# Side-chain replacements in a minibinder against a PilZ domain protein

The target was a PilZ domain-containing protein from Myxococcota.

Target sequence: MSEEQSRPGAERRQQERFELVVQVGLTHDRQSETLTVINISAGGVLLRNDRNVEFETGELIRIQFDVPELAPKFLIEAKVIRVVAPTTKAALLAAMWKSRDAEAGAALAQLLWTLSTRR

The starting design was a three-helix, 64-residue minibinder: MTEAEEFLELLKVLKRDAKAAGISDEGFFEQAYYAVRWFAGSEEAAREFKRKNKEAMFKFYEQQ

Modelled complex:
């Protein structure tokens, strides 16, 4: 039988997501919006759509992260992969990273590392 | 620019930022795990990328 079931790190290997509750600037169809991050990973981000702005799956968005306590600020492009309609709350927006920009990638890596060490 | 060259540029920027933040070499290597995960898109792809590009990554480290 396997001993892997007792190792905490094994359950997180696929896609580790970190809770992060911050506001970010988002550019969408030449408009700037402010949304709230719920969690973040190396693959993408989950946002709360506090402004009830209409998004479509497949849409490209640009997100400005400015959390100086945790990492250098960065602007990163993402693709909307899922829009969750609200029942009584703000909608949720899931997006995957599409940028290959080194500045954005480095800052994101530092952000994720910082979050991993705060837990 | 090749994929390996793109990743080496990522590591160069990451090292610059880590140094500016006063992060130890150990911290930098831990951060590089997240950079590889982001760049490669998955744990499996990240391991494969690191294996294939080991010499290029070593050269990058020598330049820093």
């Amino acid at each position: 039988m396997s001993e892997e079931q007792s190792r905490p790190g094994a359950e997180r290997r696929q896609q580790e997501r970190f809770e992060l509750v911050v506001q970010v600037g988002l550019t969408h169809d030449r408009q700037s919006e402010t949304l709230t991050v719920i969690n973040i990973s190396a693959g993408g981000v989950l946002l709360r759509n506090d402004r009830n702005v209409e998004f479509e799956t497949g849409e490209l968005i640009r997100i400005q992260f400015d959390v100086p306590e945790l990492a250098p600020k960065f602007l990163i492009e993402a693709k909307v992969i899922r829009v969750v309609a609200p029942t009584t709350k703000a909608a949720l927006l899931a997006a995957m990273w599409k940028s290959r920009d080194a500045e954005a990638g480095a800052a994101l890596a530092q952000l994720l590392w910082t979050l991993s060490t705060r837990r | 620019m090749t994929e390996a060259e793109e990743f080496l540029e990522l590591l160069k920027v990451l090292k610059r930022d880590a140094k500016a933040a006063g992060i130890s070499d150990e911290g930098f290597f831990e951060q590089a795990y997240y950079a590889v995960r982001w760049f490669a898109g998955s744990e499996e792809a990240a391991r494969e990328f690191k294996r294939k590009n080991k010499e290029a990554m070593f050269k990058f480290y020598e330049q820093q």

The site centred on the target helix running through A102 to S116, with neighbouring strand and loop residues including F18, P72, W97 and R100. All structures and binding outcomes were computed, and none came from an assay. Each trial was made from and compared with the working design, the best up to that point.

## G to Y at position 27 and Q to A at position 31

In binder helix 2, G27 grazed target W113, while Q31 lay against target Q110 and W113. The variant was predicted to bind far less avidly and was dropped. It had no reliable pose. Tyrosine may have crowded W113, or alanine left it uncovered, but the effects were not separated.

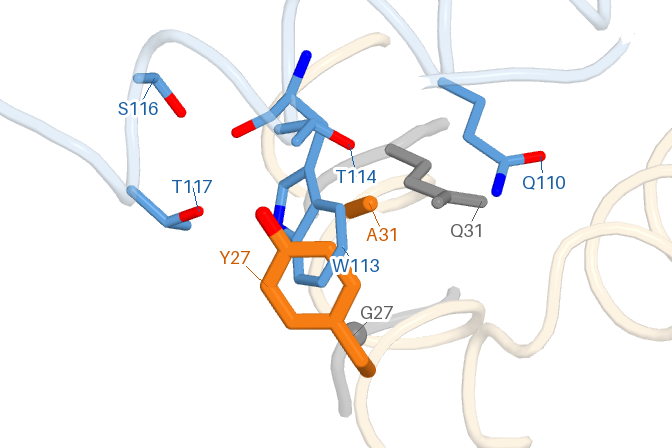
G to Y at position 27 and Q to A at position 31, overlaid on the earlier pose near target Q110 and W113, with old side chains gray, new ones orange and target residues blue. Throughout, dashed lines are the polar contacts of just the one model drawn; the text goes by what most predictions agree on, which may be fewer bonds.

## G to L at position 27 and F to Q at position 39

Binder G27 skimmed target W113, and F39, also in helix 2, rested on target R100. Following these replacements, predicted binding was much weaker, and both were discarded. No dependable pose emerged. Bulk at position 27 was again suspect, although losing the ring against arginine could also have been responsible.

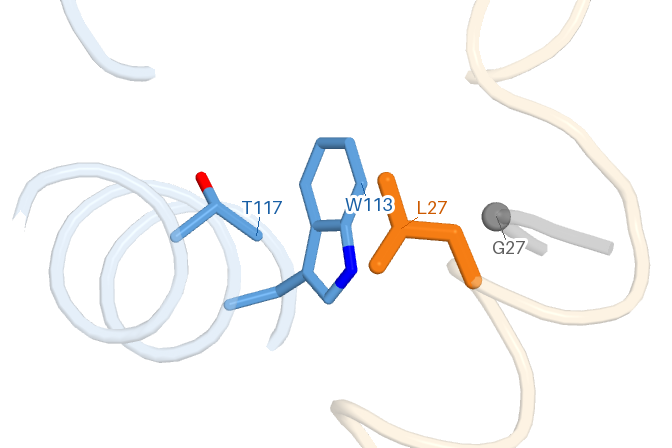
G to L at position 27, overlaid on the earlier pose near target W113 and T117.

## L to E at position 14

L14, in binder helix 1, packed against target A106. The binder ended up far worse in the prediction, so leucine stayed. The complex could not be modelled with confidence, probably because a carboxylate was costly to bury against alanine's methyl group.

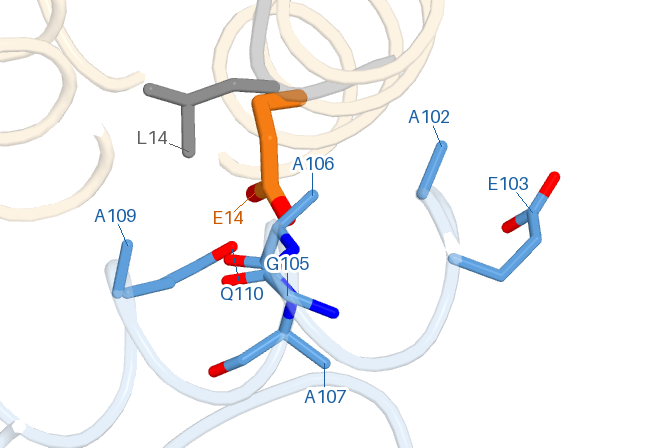
L to E at position 14, overlaid on the earlier pose near target A106, A109 and Q110.

## W to Y at position 38

W38, in binder helix 2, nestled among target W97, S99, R100, G105 and L108. Computed binding deteriorated sharply, and tryptophan was retained. The variant's placement was uncertain. Tyrosine's differently shaped ring and hydroxyl may have fitted this pocket poorly.

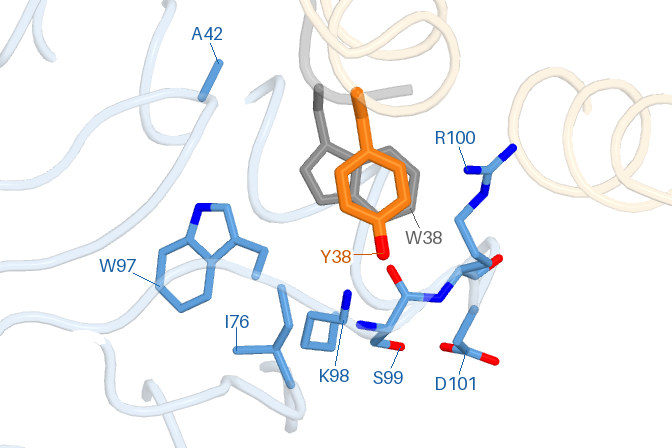
W to Y at position 38, overlaid on the earlier pose near target W97, S99 and R100.

## D to N at position 17

D17, in binder helix 1, touched target P72 and lay near the like-charged target E103. Carrying asparagine, the binder was predicted to bind far better, and it became the working design.

N17 kept the P72 contact. A neutral amide of similar size probably relieved repulsion from E103. The gain came even though binder V13 lost target A102 and binder R37 lost its hydrogen bond to the target R13 backbone.

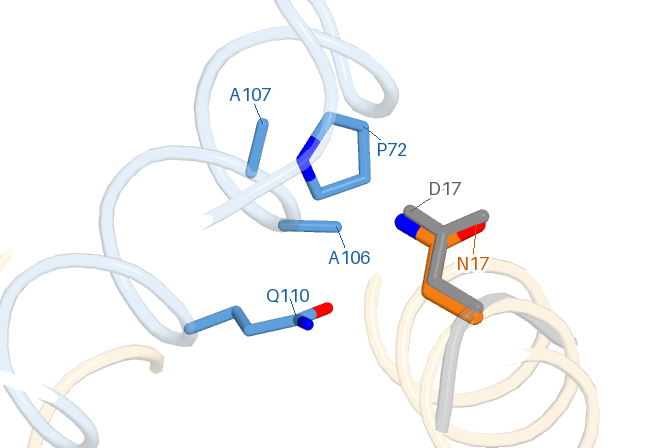
D to N at position 17, with target P72, A106, A107 and Q110.

## E to L at position 6 and L to F at position 14

In binder helix 1, E6 formed a salt bridge with target R100, and L14 covered target A106. With both replaced, modelled binding was far poorer, and neither change was kept. No trustworthy pose was found. Leucine could not supply the charge pair, and phenylalanine may have been too bulky; either could explain the loss.

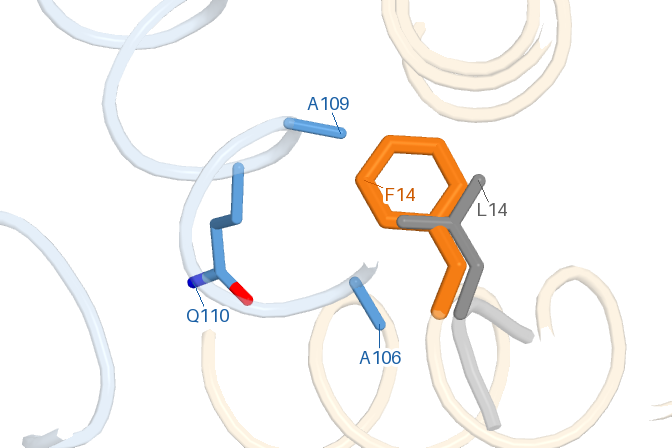
L to F at position 14, with target A106, A109 and Q110.

## V to A at position 13 and Y to L at position 33

V13, in binder helix 1, contacted target E103 and A106, while Y33 in helix 2 brushed target Q15. The variant was predicted to bind less avidly and was set aside. A13 held only E103, and L33 made no stable contact. Reduced coverage of A106 was a plausible cause, though not isolated here.

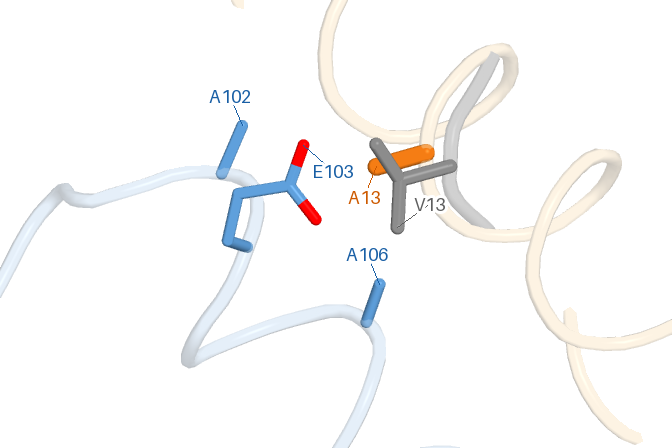
V to A at position 13, with target A102, E103 and A106.

## R to Y at position 16 and R to F at position 37

R16, in binder helix 1, formed a salt bridge with target E103, and R37 in helix 2 lay on target Q15 and A42. Following these replacements, the binder was expected to bind less tightly, so both arginines remained. F37 preserved its predecessor's contacts, whereas Y16 had no lasting ones. This pointed to the lost salt bridge without proving it responsible.

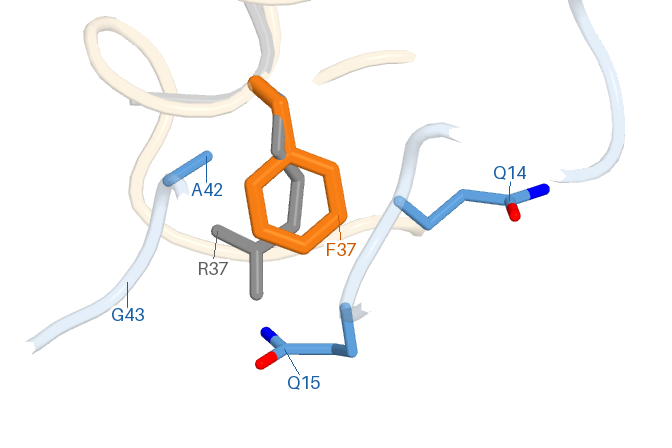
R to F at position 37, with target Q14, Q15, A42 and G43.

## L to M at position 10 and R to F at position 37

L10, in binder helix 1, covered target A102, G105 and A106, while binder R37 met target Q15 and A42. The binder ended up with much worse predicted binding, and the pair was rejected. M10 retained leucine's partners, and F37 only grazed A42. Flexible methionine may have packed less firmly, but the contacts did not explain so large a decline.

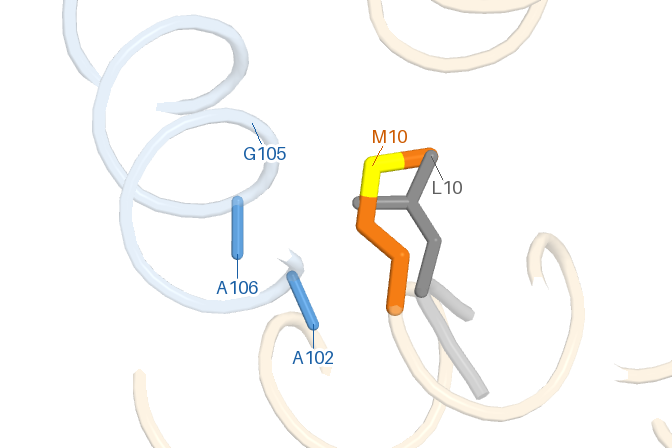
L to M at position 10, with target A102, G105 and A106.

## V to A at position 13

Binder V13, which rested on target E103 and A106, was now replaced alone. Computed binding deteriorated, and valine stayed. A13 made only glancing contact with target A102, E103 and A106, suggesting that valine's branched side chain was needed to reach this shallow surface.

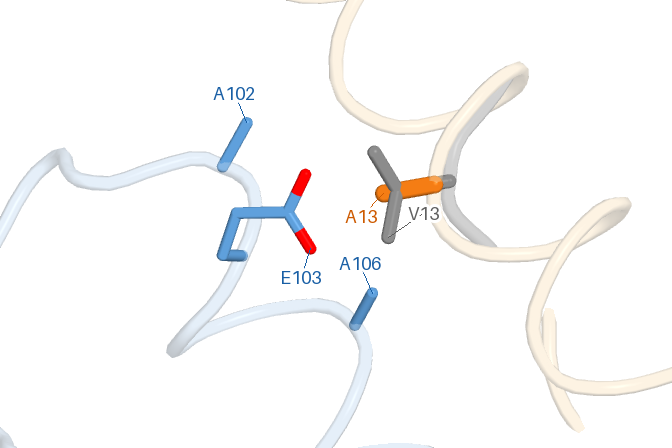
V to A at position 13, with target A102, E103 and A106.

## W to S at position 38

Binder W38 occupied the pocket lined by target W97, S99, R100, G105 and L108. Carrying serine, the binder was predicted to bind about as well as the working design, which remained unchanged.

S38 only brushed target A42, W97, S99 and L108. Binder E3 gained packing and a salt bridge with target R100, and binder Q31 reached target A109, while binder Y34 lost its hydrogen bond to target S116. The new contacts may have compensated. Taken with the tyrosine result, this suggested that a poorly fitting ring cost more than a largely vacant pocket.

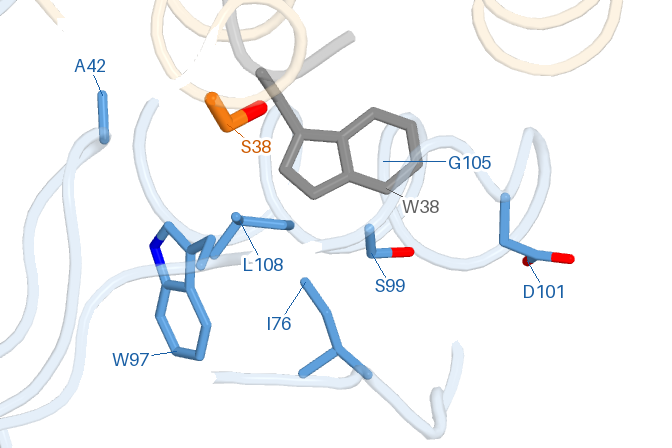
W to S at position 38, with target A42, W97, S99 and L108.

## R to L at position 37 and R to E at position 47

Binder R37 lay against target Q15 and A42, while R47 in helix 3 had no persistent target contact. With both replacements in place, modelled binding improved, and this variant became the working design.

L37 only skimmed A42 and E47 made no stable contact, so new packing did not explain the gain. Removing positive charge may have helped, since binder R47 had been near target R13 in the starting design. Neither replacement could be credited alone.

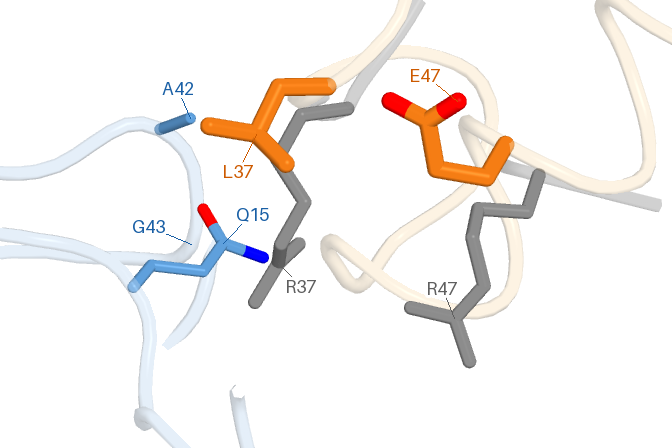
R to L at position 37 and R to E at position 47, with target Q15, A42 and G43.

## V to A at position 13 and Q to E at position 63

Binder V13 touched target E103 and A106, whereas Q63 in helix 3 did not engage the target. The variant was predicted to bind less avidly and was not adopted. A13 retained only E103, E63 remained unengaged, and binder L10 lost target A102. Thinner packing along helix 1 was the likelier cause.

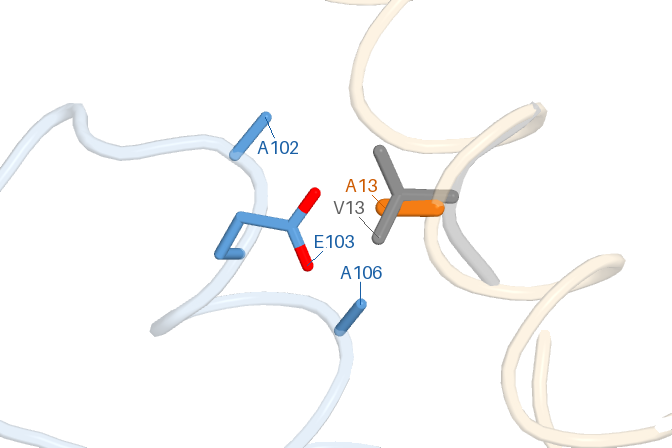
V to A at position 13, with target A102, E103 and A106.

## L to T at position 14 and E to D at position 44

Binder L14 sat on target A106, and E44 in helix 3 had no regular partner on the target. Following these replacements, predicted binding was weaker, and both were dropped.

T14 hardly reached A106, and D44 grazed target R12. Binder Q31 gained target A109, but binder L10, N17 and I23 lost target A102, P72 and Q110, respectively. The shorter, more polar threonine may have unsettled helix 1, although its effect was not isolated.

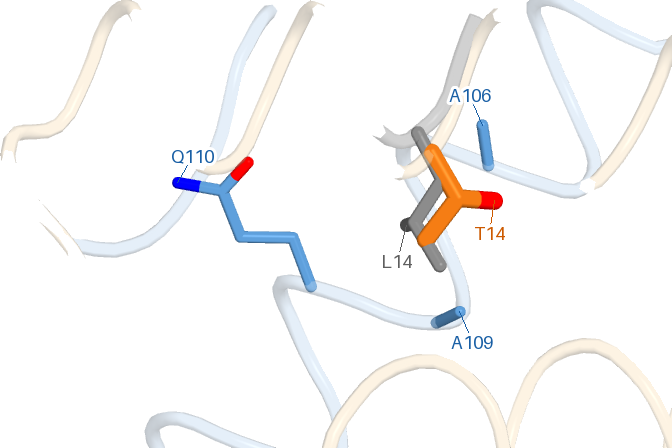
L to T at position 14, with target A106, A109 and Q110.

## V to A at position 13

Binder V13, still against target E103 and A106, was replaced alone in the updated working design. The binder ended up worse in the prediction, so valine was kept. A13 contacted only E103, while binder L10 lost target A102 and binder I23 lost target Q110. Valine thus appeared to support packing beyond its own position.

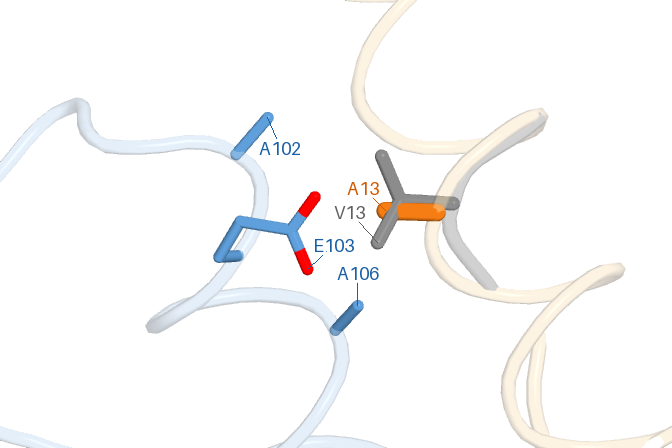
V to A at position 13, with target A102, E103 and A106.

## L to E at position 10 and I to L at position 23

Binder L10 covered target A102, G105 and A106, and I23, in the loop after helix 1, lay on target Q110 and W113. Computed binding deteriorated greatly, and the pair was discarded. No reliable pose was obtained. Placing a charge on a nonpolar patch was the more probable cause, though the altered branching at position 23 may have contributed.

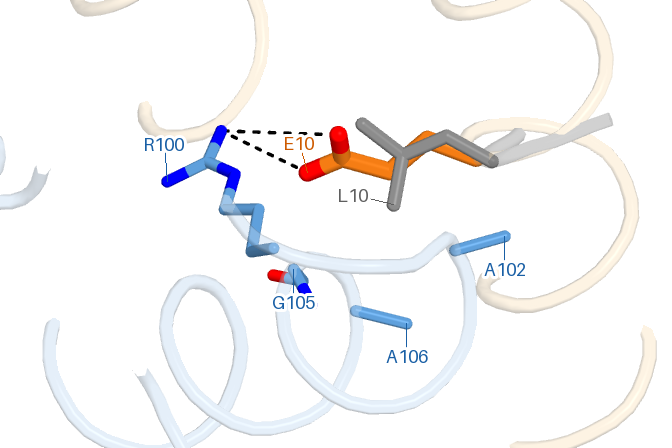
L to E at position 10, with target R100, A102, G105 and A106.

## A to S at position 56

A56, in binder helix 3, had no sustained contact with the target. Carrying serine, the binder was predicted to bind worse, and alanine stayed. S56 also made no contact, and binder V13 gained target A102, so the contacts did not account for the decline. Serine's lower helix propensity may have weakened the fold.

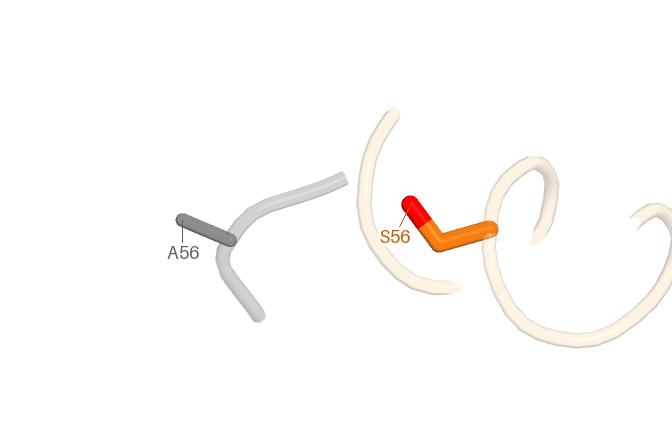
A to S at position 56, with the old binder overlaid on the new pose and no target residue close enough to draw.

## F to L at position 39 and E to R at position 43

Binder F39 leaned on target R100, and E43 in helix 3 lightly touched target R13. With both replaced, modelled binding was poorer, and neither change was retained. L39 made a backbone hydrogen bond to R100, while R43 had no steady partner. Loss of aromatic packing or added positive charge near target R13 could have been responsible.

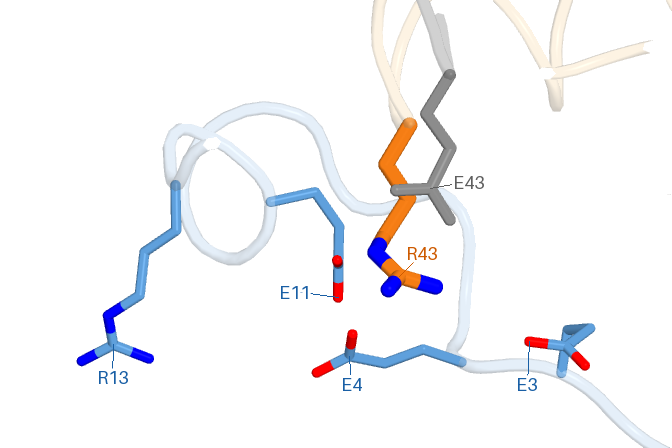
E to R at position 43, with target E3, E4, E11 and R13.

## The final design

The best design carried D to N at position 17, R to L at position 37 and R to E at position 47. It was predicted to bind far better than the starting design, with a confidently modelled interface.

Final sequence: MTEAEEFLELLKVLKRNAKAAGISDEGFFEQAYYAVLWFAGSEEAAEEFKRKNKEAMFKFYEQQ

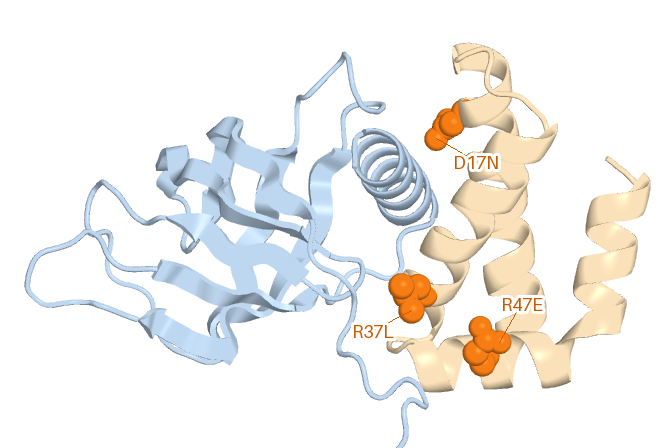
The whole final complex, with the target pale blue, the binder pale orange and side chains that differ from the start as orange spheres.

## What the target wants from a binder

The predictions favored aliphatic side chains at binder positions 10, 13 and 14, specifically leucine, valine and leucine, over the small target residues A102, G105 and A106. Variants with charged, shorter or otherwise reshaped residues there all fared worse. The best design flanked this patch with complementary charges, binder E6 to target R100 and binder R16 to target E103. Neutral asparagine was strongly favored over aspartate at binder position 17, near that same glutamate.

Binder I23, E30, Q31 and Y34 surrounded target W113, with Y34 also packing on target F18, A109 and L112 and hydrogen-bonding to S116. The roles of these residues rested on modelled contacts, as none was replaced alone. Binder W38 filled the pocket by target W97 and L108, where serine was tolerated but tyrosine was not, and binder F39 covered target R100.

On the less direct evidence of paired replacements, the predictions also favored keeping binder position 27 small and avoiding arginine at positions 37, 43 and 47, near the target's arginine-rich N-terminal segment. Away from the interface, they favored keeping the helix-forming alanine at binder position 56.